# Side-chain changes in an antibody Fv designed against an acyl carrier protein

Target, an acyl carrier protein from Erwiniaceae (possibly a single domain of it): MVDDTQARVMALIEPWNGRSLLTFRKKTLTPEMSLNLDMKLDPEDAAECLQNVFDAFGMDSDEVAFSRYYPKNPGEAIPLTIGMLVESARARQWCYD

Starting antibody Fv: VH: QVQLQESGPGLVKPSETLSLTCTVSGFSVTDYSIHWVRQAPGKGLEWLGVITVEGDTYYNTPFTSRLTISVDTSKNQFSLKLSSVTAADTAVYYCARPDDGVLAHWGQGTLVTVSS VL: EIVLTQSPDFQSVTPKEKVTITCRASQSVVRDLHWYQQKPDQSPKLLIKHRSTLESGIPSRFSGSGSGTDFTLTINSLEAEDAATYYCQQTQGSPLTFGQGTKLEIK

Predicted starting complex, target first:
């Protein structure tokens, strides 16, 4: 059994893994990292990133209840983790919300 | 309150070493990297390199053999040395500090002229 | 090395008009594209970070857009003080690189 779903999802997210100008390196992405809280993508970048991942797996990014992860009150944001994307990609449908 | 100020001799003879300091205030040199950028008269901006918060250095390819970027934590200063200079190294030199993944804070720049 | 090519190199524009400046990257920088303004004898001033985010204190007539390899800086209703040279810059790759610059003059 060779499941390359996580590697494929990570590769699709990697363009949004910005270079730190403090360390001059890019972070090693992990399933526990969140797009909104750890990678700190603004709503437009996160939406585009989700679209790319969902398109690659034949999924509809409109299934994501986006306001849960980018609410009016930022302190109420639920982490949108890479692991959530990986699990949803394996299922070929958004598994959360 | 974040301030950066470049300083150095202004005139350097060909083949000698250009030496600059970047004196900073409003932050500690241990908490931020510094990037150096230069601009030849009438020309565009050219990134030279960085010293990271971990003390690692990364230099733009044309400068790897001539450029040294360093930090002095006791003086809260960064330094740049560029050896074997020619007239092509005549430029305004800037130090710049990142914020939010972009070079947001710049010194006022210092002109270095390489001339006999 | 990621090469950034700006267009046009120079433009003479009338106040109150809309100005667009483009920046094309030789490979995708996704969102890691930033815009600076530089006036004569001054250091560069950050205008737009991360493709489209307006830096604090910058007038709302400035905006950024684009994705991947093609980016645009827009100045709606140009003002006289906007006469300057504008640079795009990427932080996706190493080395960091700038576009060659676009000089705007006011008619």
């Amino acid at each position: 059994m060779v499941d390359d779903t996580q590697a494929r999802v990570m590769a699709l997210i990697e363009p949004w893994n910005g270079r730190s100008l403090l360390t001059f390196r890019k972070k090693t992405l992990t399933p526990e990292m969140s797009l909104n809280l750890d990678m700190k993508l603004d709503p437009e970048d996160a939406a585009e990133c989700l679209q790319n991942v969902f398109d690659a797996f034949g999924m509809d990014s409109d299934e994501v209840a986006f306001s849960r992860y980018y609410p009016k009150n930022p302190g109420e944001a639920i982490p949108l983790t890479i692991g959530m994307l990986v699990e949803s990609a394996r299922a070929r449908q958004w598994c959360y919300d | 309150q974040v301030q950066l100020q470049e300083s150095g001799p202004g005139l350097v003879k060909p083949s000698e070493t250009l030496s600059l300091t970047c004196t900073v205030s409003g932050f500690s040199v241990t908490d931020y990297s510094i990037h150096w950028v230069r601009q030849a008269p009438g020309k565009g901006l050219e990134w030279l390199g960085v010293i990271t918060v971990e003390g690692d250095t990364y230099y733009n390819t044309p400068f790897t053999s001539r450029l040294t970027i360093s930090v002095d934590t006791s003086k809260n200063q960064f330094s740049l040395k560029l050896s074997s200079v020619t007239a092509a190294d005549t430029a305004v030199y800037y130090c710049a500090r990142p914020d939010d993944g972009v070079l947001a804070h710049w010194g006022q720049g210092t002109l270095v002229t390489v001339s006999s | 090395e990621i090469v950034l090519t700006q267009s046009p190199d120079f433009q003479s524009v009338t106040p109150k008009e809309k100005v667009t400046i483009t920046c094309r990257a030789s490979q995708s920088v996704v969102r890691d594209l930033h815009w600076y303004q530089q006036k004569p004898d001054q250091s560069p001033k950050l205008l737009i970070k991360h493709r489209s985010t307006l830096e604090s204190g910058i007038p709302s007539r400035f905006s950024g857009s684009g994705s991947g390899t093609d980016f645009t800086l827009t100045i709606n209703s140009l003002e006289a003080e906007d006469a300057a040279t504008y640079y795009c810059q990427q932080t996706q790759g190493s080395p960091l690189t700038f576009g060659q610059g676009t000089k705007l003059e006011i008619k």

The site centered on a target loop running from Asn17 to Lys27, in which hydrophobic Leu21, Leu22 and Phe24 lay among basic Arg19, Arg25, Lys26 and Lys27. It also took in the helical target residues Pro15 and Trp16, a second loop from Met39 to Asp42, and the acidic helical residues Glu44 and Asp45. In the starting design, the heavy chain faced the first loop, while the light chain reached that loop and both helical patches.

All structures and outcomes described here came from computation, and none was measured in an experiment. Residues were numbered sequentially along each chain. Each round was built on and compared with the parent sequence, meaning the best design up to that point.

## Round 1: heavy-chain Ser33→Leu/Glu54→Arg and light-chain Gln92→Val/Gly93→Ile

Heavy-chain Ser33 hydrogen-bonded to the target's Leu21 backbone and lay against Leu22, while heavy-chain Glu54 formed a salt bridge with target Arg25. Light-chain Gln92 hydrogen-bonded to target Pro15, Arg19 and Lys26, and its neighbor Gly93 grazed Arg19.

The calculation strongly disfavored these changes and gave no reliable binding arrangement. Lost hydrogen-bonding groups and a positive charge facing target Arg25 were both plausible causes.

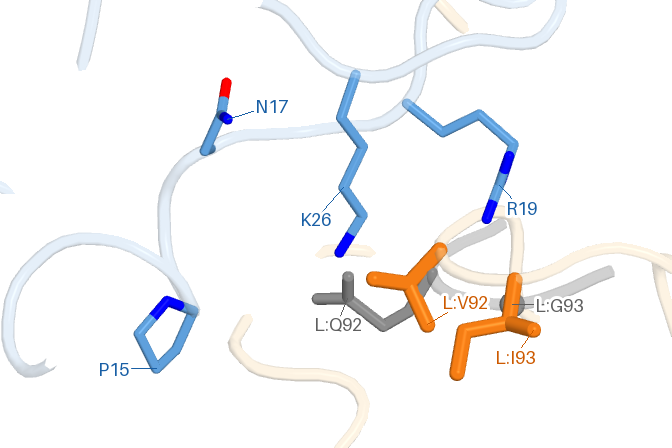
Light-chain Gln92→Val/Gly93→Ile overlaid on the parent pose near target Pro15, Asn17, Arg19 and Lys26, with old side chains gray, new ones orange and target residues blue. In every panel, a dashed line is a polar contact in that particular model; some don't hold up in repeat predictions, and the text doesn't count them.

## Round 2: heavy-chain Ser33→Thr/Val102→Ile/Leu103→Ile and light-chain Leu96→Thr

The original residues surrounded target Leu21. Heavy-chain Ser33 bonded to its backbone, heavy-chain Leu103 packed against it and heavy-chain Val102 brushed it. Light-chain Leu96 contacted both it and target Phe24.

Although mostly conservative, the set was strongly disfavored, and the Fv could not be placed with confidence. The pocket around target Leu21 may have been sensitive to side-chain branching or to reduced hydrophobic surface.

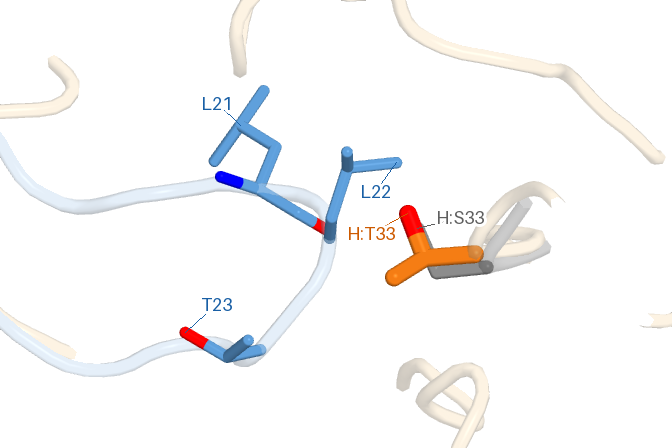
Heavy-chain Ser33→Thr overlaid on the parent pose near target Leu21, Leu22 and Thr23.

## Round 3: heavy-chain Val102→Leu and light-chain Arg31→Tyr

Heavy-chain Val102 made only marginal contact with target Leu21. Light-chain Arg31, in CDR-L1, rested against target Leu41 and formed a salt bridge with target Asp45.

This pair was strongly disfavored by the calculation. No dependable complex emerged, so the cause was uncertain, though neutral tyrosine could not have preserved the salt bridge.

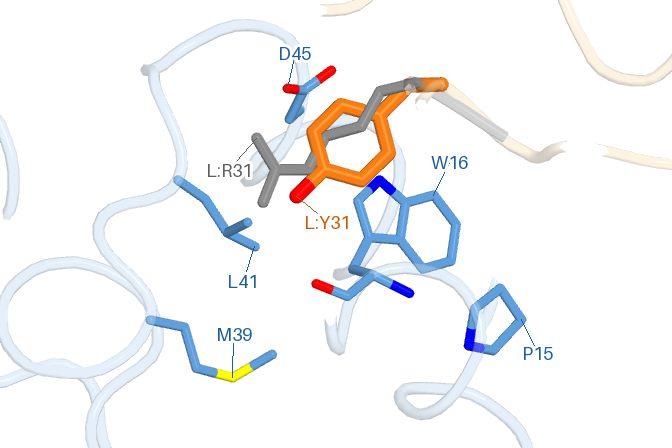
Light-chain Arg31→Tyr overlaid on the parent pose near target Trp16, Leu41 and Asp45.

## Round 4: heavy-chain Val53→Ala/Leu103→Thr and light-chain Val30→Leu/Ser94→Arg

Heavy-chain Val53 held target Leu22 through packing and a backbone hydrogen bond, and heavy-chain Leu103 contacted target Leu21. Light-chain Val30 lay on target Pro15 and Trp16, and light-chain Ser94 on target Phe24.

The variant was heavily disfavored and had no trustworthy pose. Smaller side chains probably left the target leucines less well covered, and arginine may have fitted poorly beside the phenylalanine.

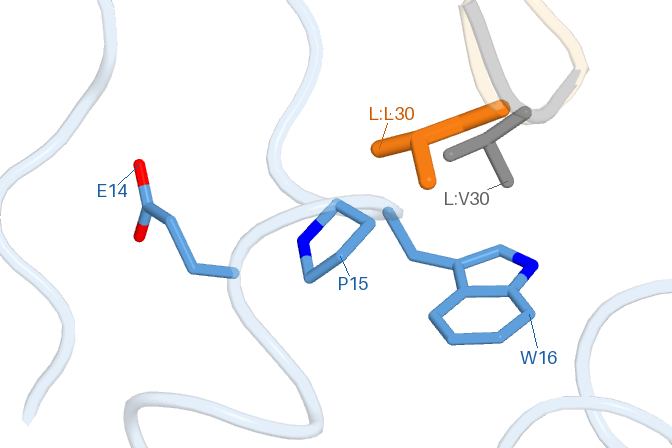
Light-chain Val30→Leu overlaid on the parent pose near target Glu14, Pro15 and Trp16.

## Round 5: light-chain Arg51→Thr/Gly93→Glu

Light-chain Arg51, in CDR-L2, paired with target Asp45, while light-chain Gly93 only just reached target Arg19.

The calculation strongly disfavored the combination and left its placement unresolved. Both changes made the light chain more negative, which may have suited the target's acidic patch poorly. Replacing glycine could also have strained CDR-L3.

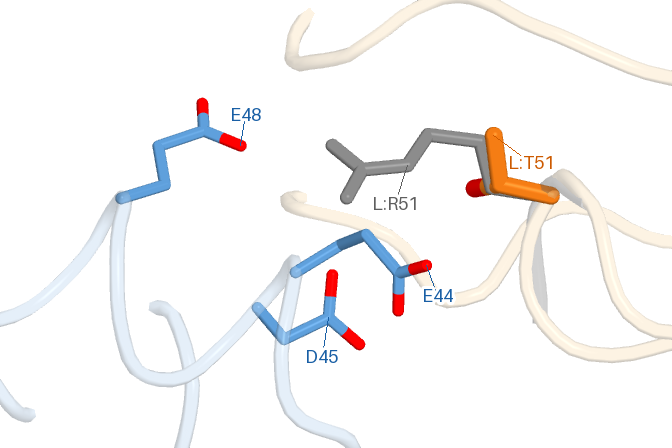
Light-chain Arg51→Thr overlaid on the parent pose near target Glu44, Asp45 and Glu48.

## Round 6: heavy-chain Glu54→Asp and light-chain Val30→Ser

The first change shortened the acid paired with target Arg25. The second put a hydroxyl where valine had contacted target Pro15 and Trp16.

The calculation was about neutral, and the parent sequence was retained. Heavy-chain Asp54 kept the salt bridge, joined by heavy-chain Asp56. Light-chain Ser30 stayed against both target residues and hydrogen-bonded to Trp16 and the Pro15 backbone, while light-chain Arg31 lost its packing against target Leu41. The added polar contacts may merely have repaid the cost of displacing water.

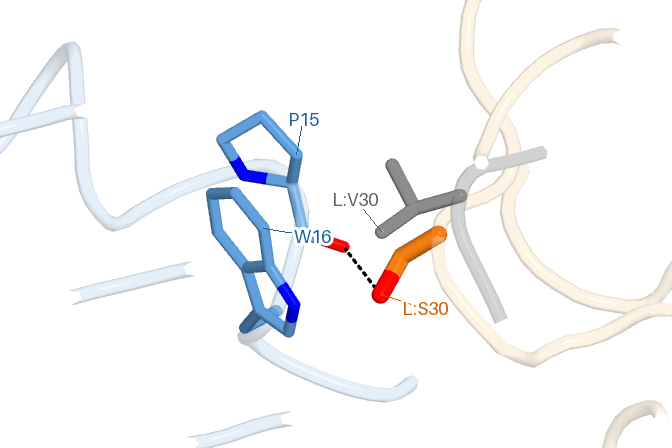
Light-chain Val30→Ser beside target Pro15 and Trp16.

## Round 7: heavy-chain His35→Val/Val53→Tyr and light-chain Arg31→Val/Ser94→Tyr

Heavy-chain His35 bonded to the target's Leu21 backbone and contacted Leu21 and Phe24, and heavy-chain Val53 held target Leu22. Light-chain Arg31 engaged target Leu41 and Asp45, and light-chain Ser94 touched target Phe24.

These changes were strongly disfavored, with no credible complex predicted. The valines could not reproduce the polar contacts of histidine and arginine, and the tyrosines may have crowded the target loop.

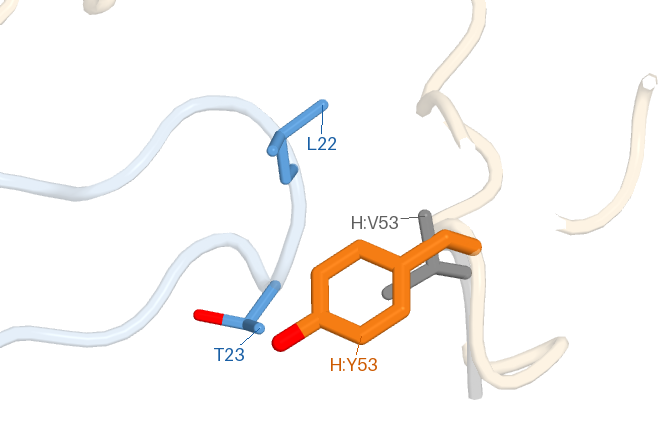
Heavy-chain Val53→Tyr overlaid on the parent pose near target Leu22 and Thr23.

## Round 8: heavy-chain Gly101→Glu/Val102→Thr and light-chain Gln92→Gly

Heavy-chain Gly101 and Val102, in CDR-H3, scarcely reached target Leu21. Light-chain Gln92 hydrogen-bonded to target Arg19, Lys26 and the Pro15 backbone.

The calculation favored this variant, which became the parent sequence. Heavy-chain Glu101 lay against target Ser20 and bonded to the Leu21 backbone, whereas heavy-chain Thr102 and light-chain Gly92 made only glancing contact. Light-chain Thr53 gained a hydrogen bond to target Asp42, and light-chain Arg31 lost its packing against target Leu41. A closer grip by CDR-H3 may have outweighed the lost glutamine bonds, although no change was tested alone.

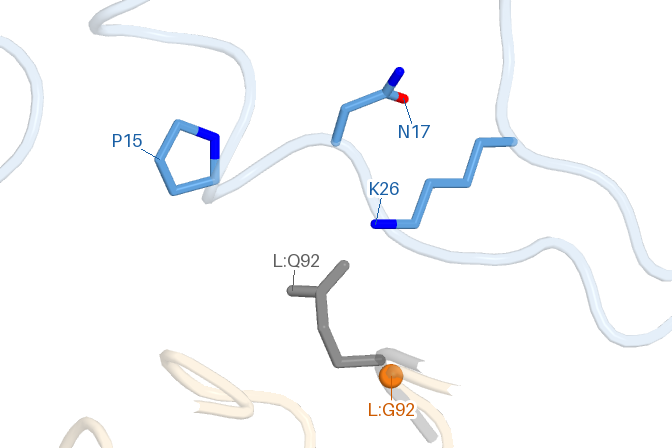
Light-chain Gln92→Gly beside target Pro15, Asn17 and Lys26.

## Round 9: heavy-chain Ser33→Tyr/Val50→Pro/Val53→Leu and light-chain Arg51→His

Heavy-chain Ser33 and Val53 bonded to the target backbone at Leu21 and Leu22, respectively, and heavy-chain Val50 contacted target Phe24. Light-chain Arg51 now paired with target Asp45 and Glu48.

The result was strongly disfavored, and the Fv docked differently. Heavy-chain Tyr33 met target Thr23 and Phe24, and heavy-chain Pro50 stayed on Phe24, but heavy-chain Leu53 and light-chain His51 had no consistent contact. Tyrosine may have been too large for the close approach that serine allowed.

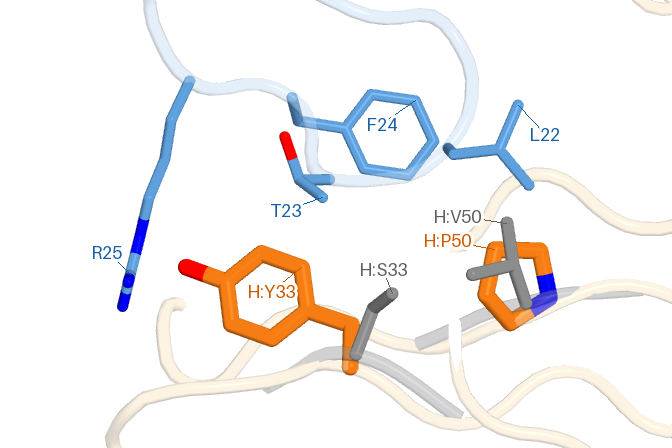
Heavy-chain Ser33→Tyr/Val50→Pro near target Leu22, Thr23, Phe24 and Arg25, with the parent overlaid on the new pose.

## Round 10: heavy-chain Thr52→Ile and light-chain Val30→Trp

Heavy-chain Thr52, in CDR-H2, rested on target Thr23, and light-chain Val30 on target Pro15 and Trp16.

Enlarging both was strongly disfavored by the calculation. In an altered pose, heavy-chain Ile52 met target Phe24, while light-chain Trp30 contacted target Leu37 and Lys40 and bonded to the Asn36 backbone. This relocation suggested that the original site could not accommodate the added bulk.

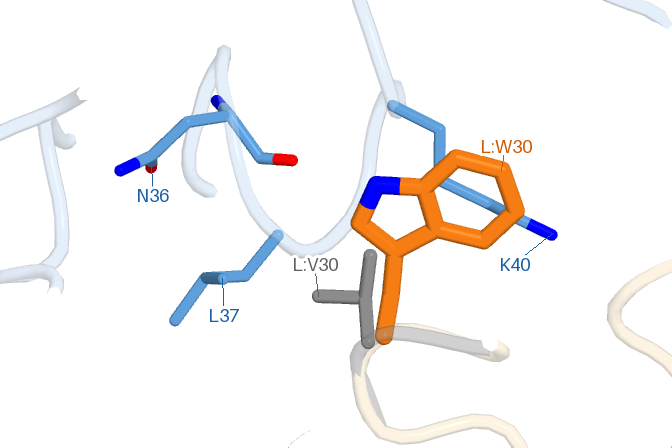
Light-chain Val30→Trp near target Asn36, Leu37 and Lys40, with the parent overlaid on the new pose.

## Round 11: heavy-chain Asp31→Ser/Pro98→Leu/Glu101→Ala and light-chain Arg51→Leu

Heavy-chain Asp31 grazed target Leu22, heavy-chain Pro98 contacted target Leu21 and Leu22, and heavy-chain Glu101 engaged target Ser20 and Leu21. Light-chain Arg51 bridged to target Asp45 and Glu48.

The calculation heavily disfavored the set and produced no reliable pose. Removing the glutamate and arginine probably cost polar contacts, and losing proline may have reshaped CDR-H3.

## Round 12: light-chain Val30→Met/Thr91→Trp

Light-chain Val30 covered target Pro15 and Trp16, and light-chain Thr91, in CDR-L3, adjoined target Leu21.

The variant was disfavored. Light-chain Met30 retained only target Trp16, while light-chain Trp91 spread across target Arg19, Leu21 and Phe24 and bonded to the Arg19 backbone. Salt bridges formed to target Lys27, Lys40 and Asp42, but those from light-chain Arg31 to target Asp45 and light-chain Arg51 to target Glu48 disappeared. Heavy-chain Leu103 also lost target Leu21, suggesting that the new contacts displaced existing ones.

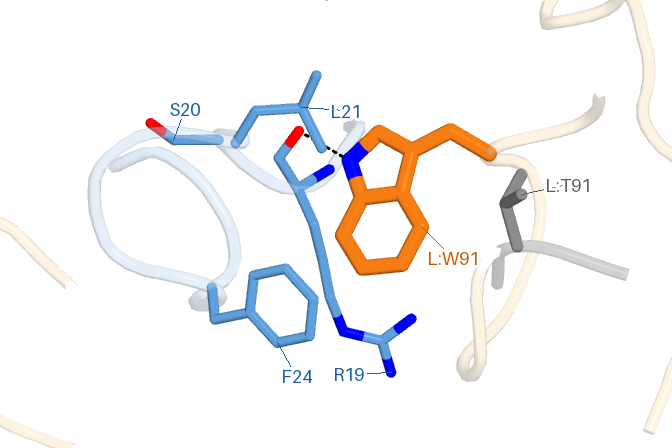
Light-chain Thr91→Trp beside target Arg19, Ser20, Leu21 and Phe24.

## Round 13: heavy-chain Val53→Pro/Glu101→Asp

Heavy-chain Val53 shared a backbone hydrogen bond with target Leu22. Heavy-chain Glu101 lay along target Ser20 and bonded to the Leu21 backbone.

Strongly disfavored by the calculation, this variant could not be docked with confidence. Proline lacks an amide hydrogen and restricts the backbone, so it may have broken the pairing, while the shorter aspartate may have fallen short of its partner.

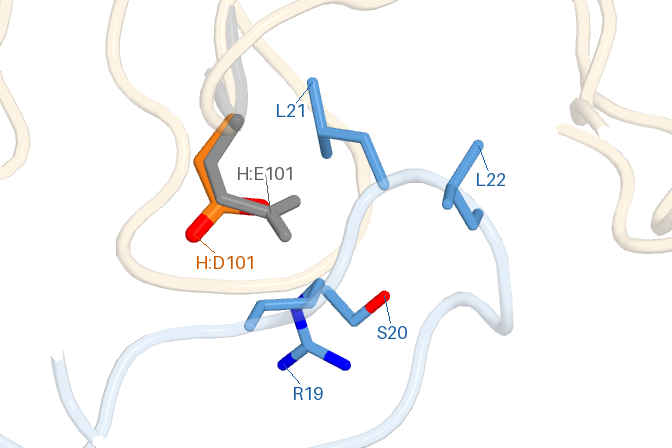
Heavy-chain Glu101→Asp overlaid on the parent pose near target Arg19, Ser20, Leu21 and Leu22.

## Round 14: heavy-chain Thr30→Ser/Tyr32→Phe and light-chain Arg51→Lys/Gly92→Tyr

Heavy-chain Thr30 had no persistent target contact, and heavy-chain Tyr32 lay on target Leu22. Light-chain Arg51 paired with target Asp45 and Glu48, and light-chain Gly92 brushed target Arg19 and Lys26.

This set was favored and carried forward as the parent sequence. Heavy-chain Ser30 and Phe32 behaved like their predecessors. Light-chain Lys51 bridged target Asp42 and Asp45, and light-chain Tyr92 hydrogen-bonded to target Pro15 and Arg19.

Elsewhere, heavy-chain Glu101 exchanged packing on target Ser20 for a salt bridge with Lys27. Light-chain Arg31 traded its bridge to target Asp45 for contacts with Leu41 and the Met39 backbone, and light-chain Thr53 released target Asp42. Better charge pairing was one possible explanation for the gain.

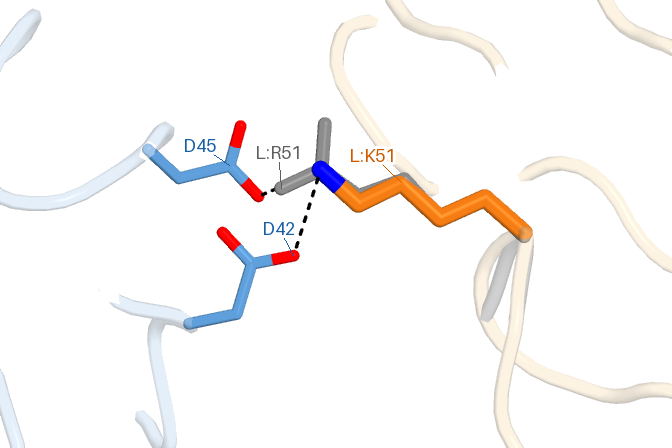
Light-chain Arg51→Lys near target Asp42 and Asp45, with the parent overlaid on the new pose.

## Round 15: heavy-chain Ser33→Ile/Tyr58→Leu and light-chain Val30→His/Tyr92→Ile

Heavy-chain Ser33 engaged target Leu21 and Leu22, and heavy-chain Tyr58 flanked target Phe24. Light-chain Val30 touched target Trp16, and light-chain Tyr92 bonded to target Pro15 and Arg19.

The calculation strongly disfavored the variant, whose pose shifted. Heavy-chain Leu58 kept target Phe24, but heavy-chain Ile33 moved to target Thr23, and light-chain His30 and Ile92 to target Leu37 and Lys40, respectively. Losing the small serine, with its bond to the target backbone, may again have contributed.

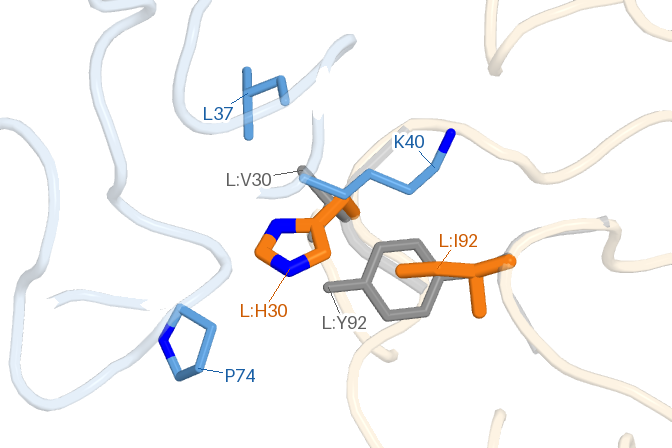
Light-chain Val30→His/Tyr92→Ile near target Leu37, Lys40 and Pro74, with the parent overlaid on the new pose.

## Round 16: heavy-chain Tyr58→Trp and light-chain Arg31→Tyr/Ser94→Met

Heavy-chain Tyr58 and light-chain Ser94 both bordered target Phe24. Light-chain Arg31 bonded to the target's Met39 backbone and lay against Leu41 and Asp45.

The changes were disfavored. Heavy-chain Trp58 and light-chain Met94 kept target Phe24, with the methionine also reaching target Arg19. Light-chain Tyr31 contacted target Trp16, Leu41 and Asp45 and bonded to the Trp16 backbone. Heavy-chain Glu101 returned to target Ser20 and lost its Lys27 salt bridge. The extra packing apparently did not compensate for poorer charge complementarity.

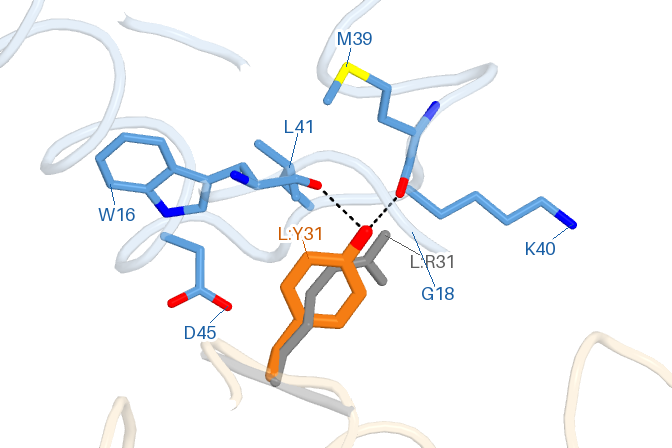
Light-chain Arg31→Tyr beside target Trp16, Met39, Leu41 and Asp45.

## Round 17: heavy-chain Phe32→Val and light-chain Tyr92→Ser/Leu96→Tyr

Heavy-chain Phe32 covered target Leu22. Light-chain Tyr92 bonded to target Pro15 and Arg19, and light-chain Leu96 sat against target Leu21 and Phe24.

This combination was strongly disfavored. Heavy-chain Val32 hardly reached target Leu22, which also lost heavy-chain Pro98. Light-chain Ser92 kept the backbone bond to target Arg19, and light-chain Tyr96 contacted target Arg19, Leu21 and Phe24, but light-chain Thr91 lost Leu21. Heavy-chain Asp100 gained bonds to target Leu21 and Lys27, as did light-chain Ser52 to target Asp42. Poorer packing around the target leucines probably outweighed these additions.

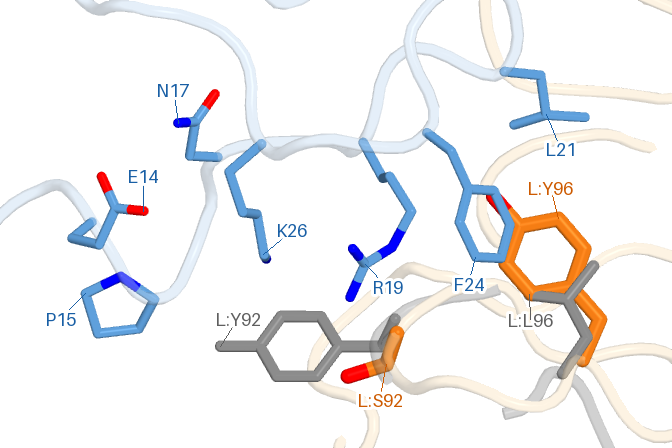
Light-chain Tyr92→Ser/Leu96→Tyr beside target Pro15, Arg19, Leu21 and Phe24.

## Round 18: light-chain Asp32→Asn/Tyr92→Gly

Light-chain Asp32 lightly touched target Asn17 and Gly18. Light-chain Tyr92 bonded to the target's Pro15 backbone and, through its own backbone, to target Arg19.

The calculation favored the pair, and both changes were kept. Light-chain Asn32 remained a marginal contact, and light-chain Gly92 preserved the Arg19 bond, which required no side chain. Heavy-chain Asp100 gained hydrogen bonds to target Ser20 and the Leu21 backbone, plus a salt bridge with Lys27. Removing a charge, a bulky ring or both may have let the target loop settle against CDR-H3.

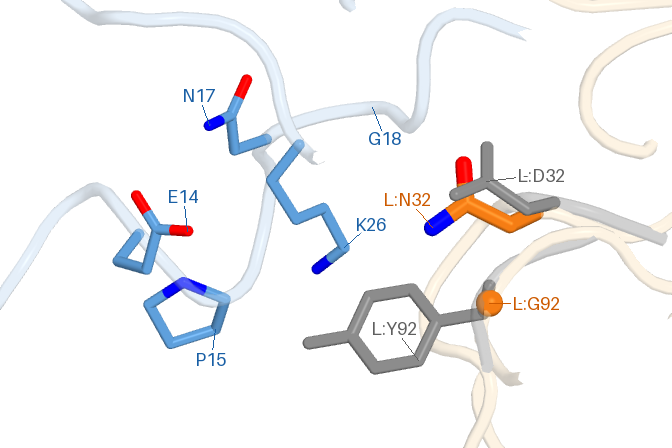
Light-chain Asp32→Asn/Tyr92→Gly beside target Pro15, Asn17, Gly18 and Lys26.

## Accumulated changes: heavy-chain Thr30→Ser/Tyr32→Phe/Gly101→Glu/Val102→Thr and light-chain Asp32→Asn/Arg51→Lys/Gln92→Gly

The round 18 design was the best overall. It was strongly favored over the starting Fv, and its interface was predicted with confidence.

Final sequence: VH: QVQLQESGPGLVKPSETLSLTCTVSGFSVSDFSIHWVRQAPGKGLEWLGVITVEGDTYYNTPFTSRLTISVDTSKNQFSLKLSSVTAADTAVYYCARPDDETLAHWGQGTLVTVSS VL: EIVLTQSPDFQSVTPKEKVTITCRASQSVVRNLHWYQQKPDQSPKLLIKHKSTLESGIPSRFSGSGSGTDFTLTINSLEAEDAATYYCQQTGGSPLTFGQGTKLEIK

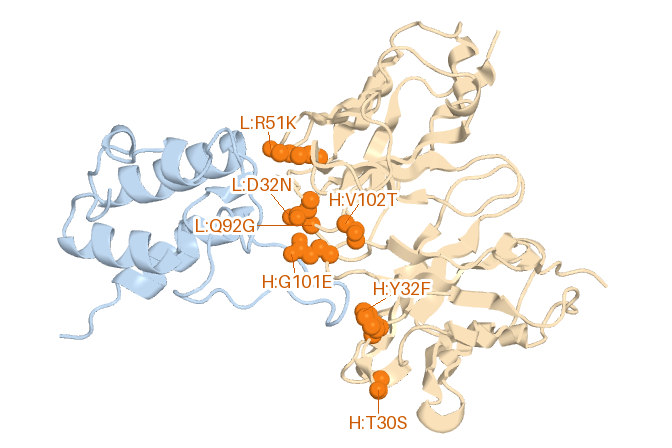
The final complex, with the target pale blue, the Fv pale orange and side chains that differ from the start as orange spheres.

## What the predictions favored against this target

Because every round combined changes, preferences at single positions remained inferences. The predictions favored a close hydrophobic fit around the target loop. Heavy-chain Pro98 and Leu103 and light-chain Thr91 and Leu96 enclosed target Leu21. An aromatic ring at heavy-chain position 32 covered target Leu22, and heavy-chain Trp47, Val50 and Tyr58 lined target Phe24. The loop's backbone was held by hydrogen bonds from heavy-chain Ser33 and His35 and from the backbones of heavy-chain Val53 and Asp100.

Around this core, the predictions favored complementary charges: acids at heavy-chain positions 54, 100 and 101 for target Arg25 and Lys27, and bases at light-chain positions 31 and 51 near target Asp42 and Asp45. Light-chain position 30 tolerated compact valine or serine. Light-chain position 92 appeared in favored designs as glycine or tyrosine, with glycine accompanying neutral light-chain Asn32 in the best.

The changes to avoid were those recurring in disfavored variants: enlarging heavy-chain Ser33 or light-chain Val30 or Ser94, replacing heavy-chain Val53, removing the positive charge at light-chain position 31 or 51, and reshaping the side chains that enclosed target Leu21. Added contacts were generally not favored when they came at the expense of that core.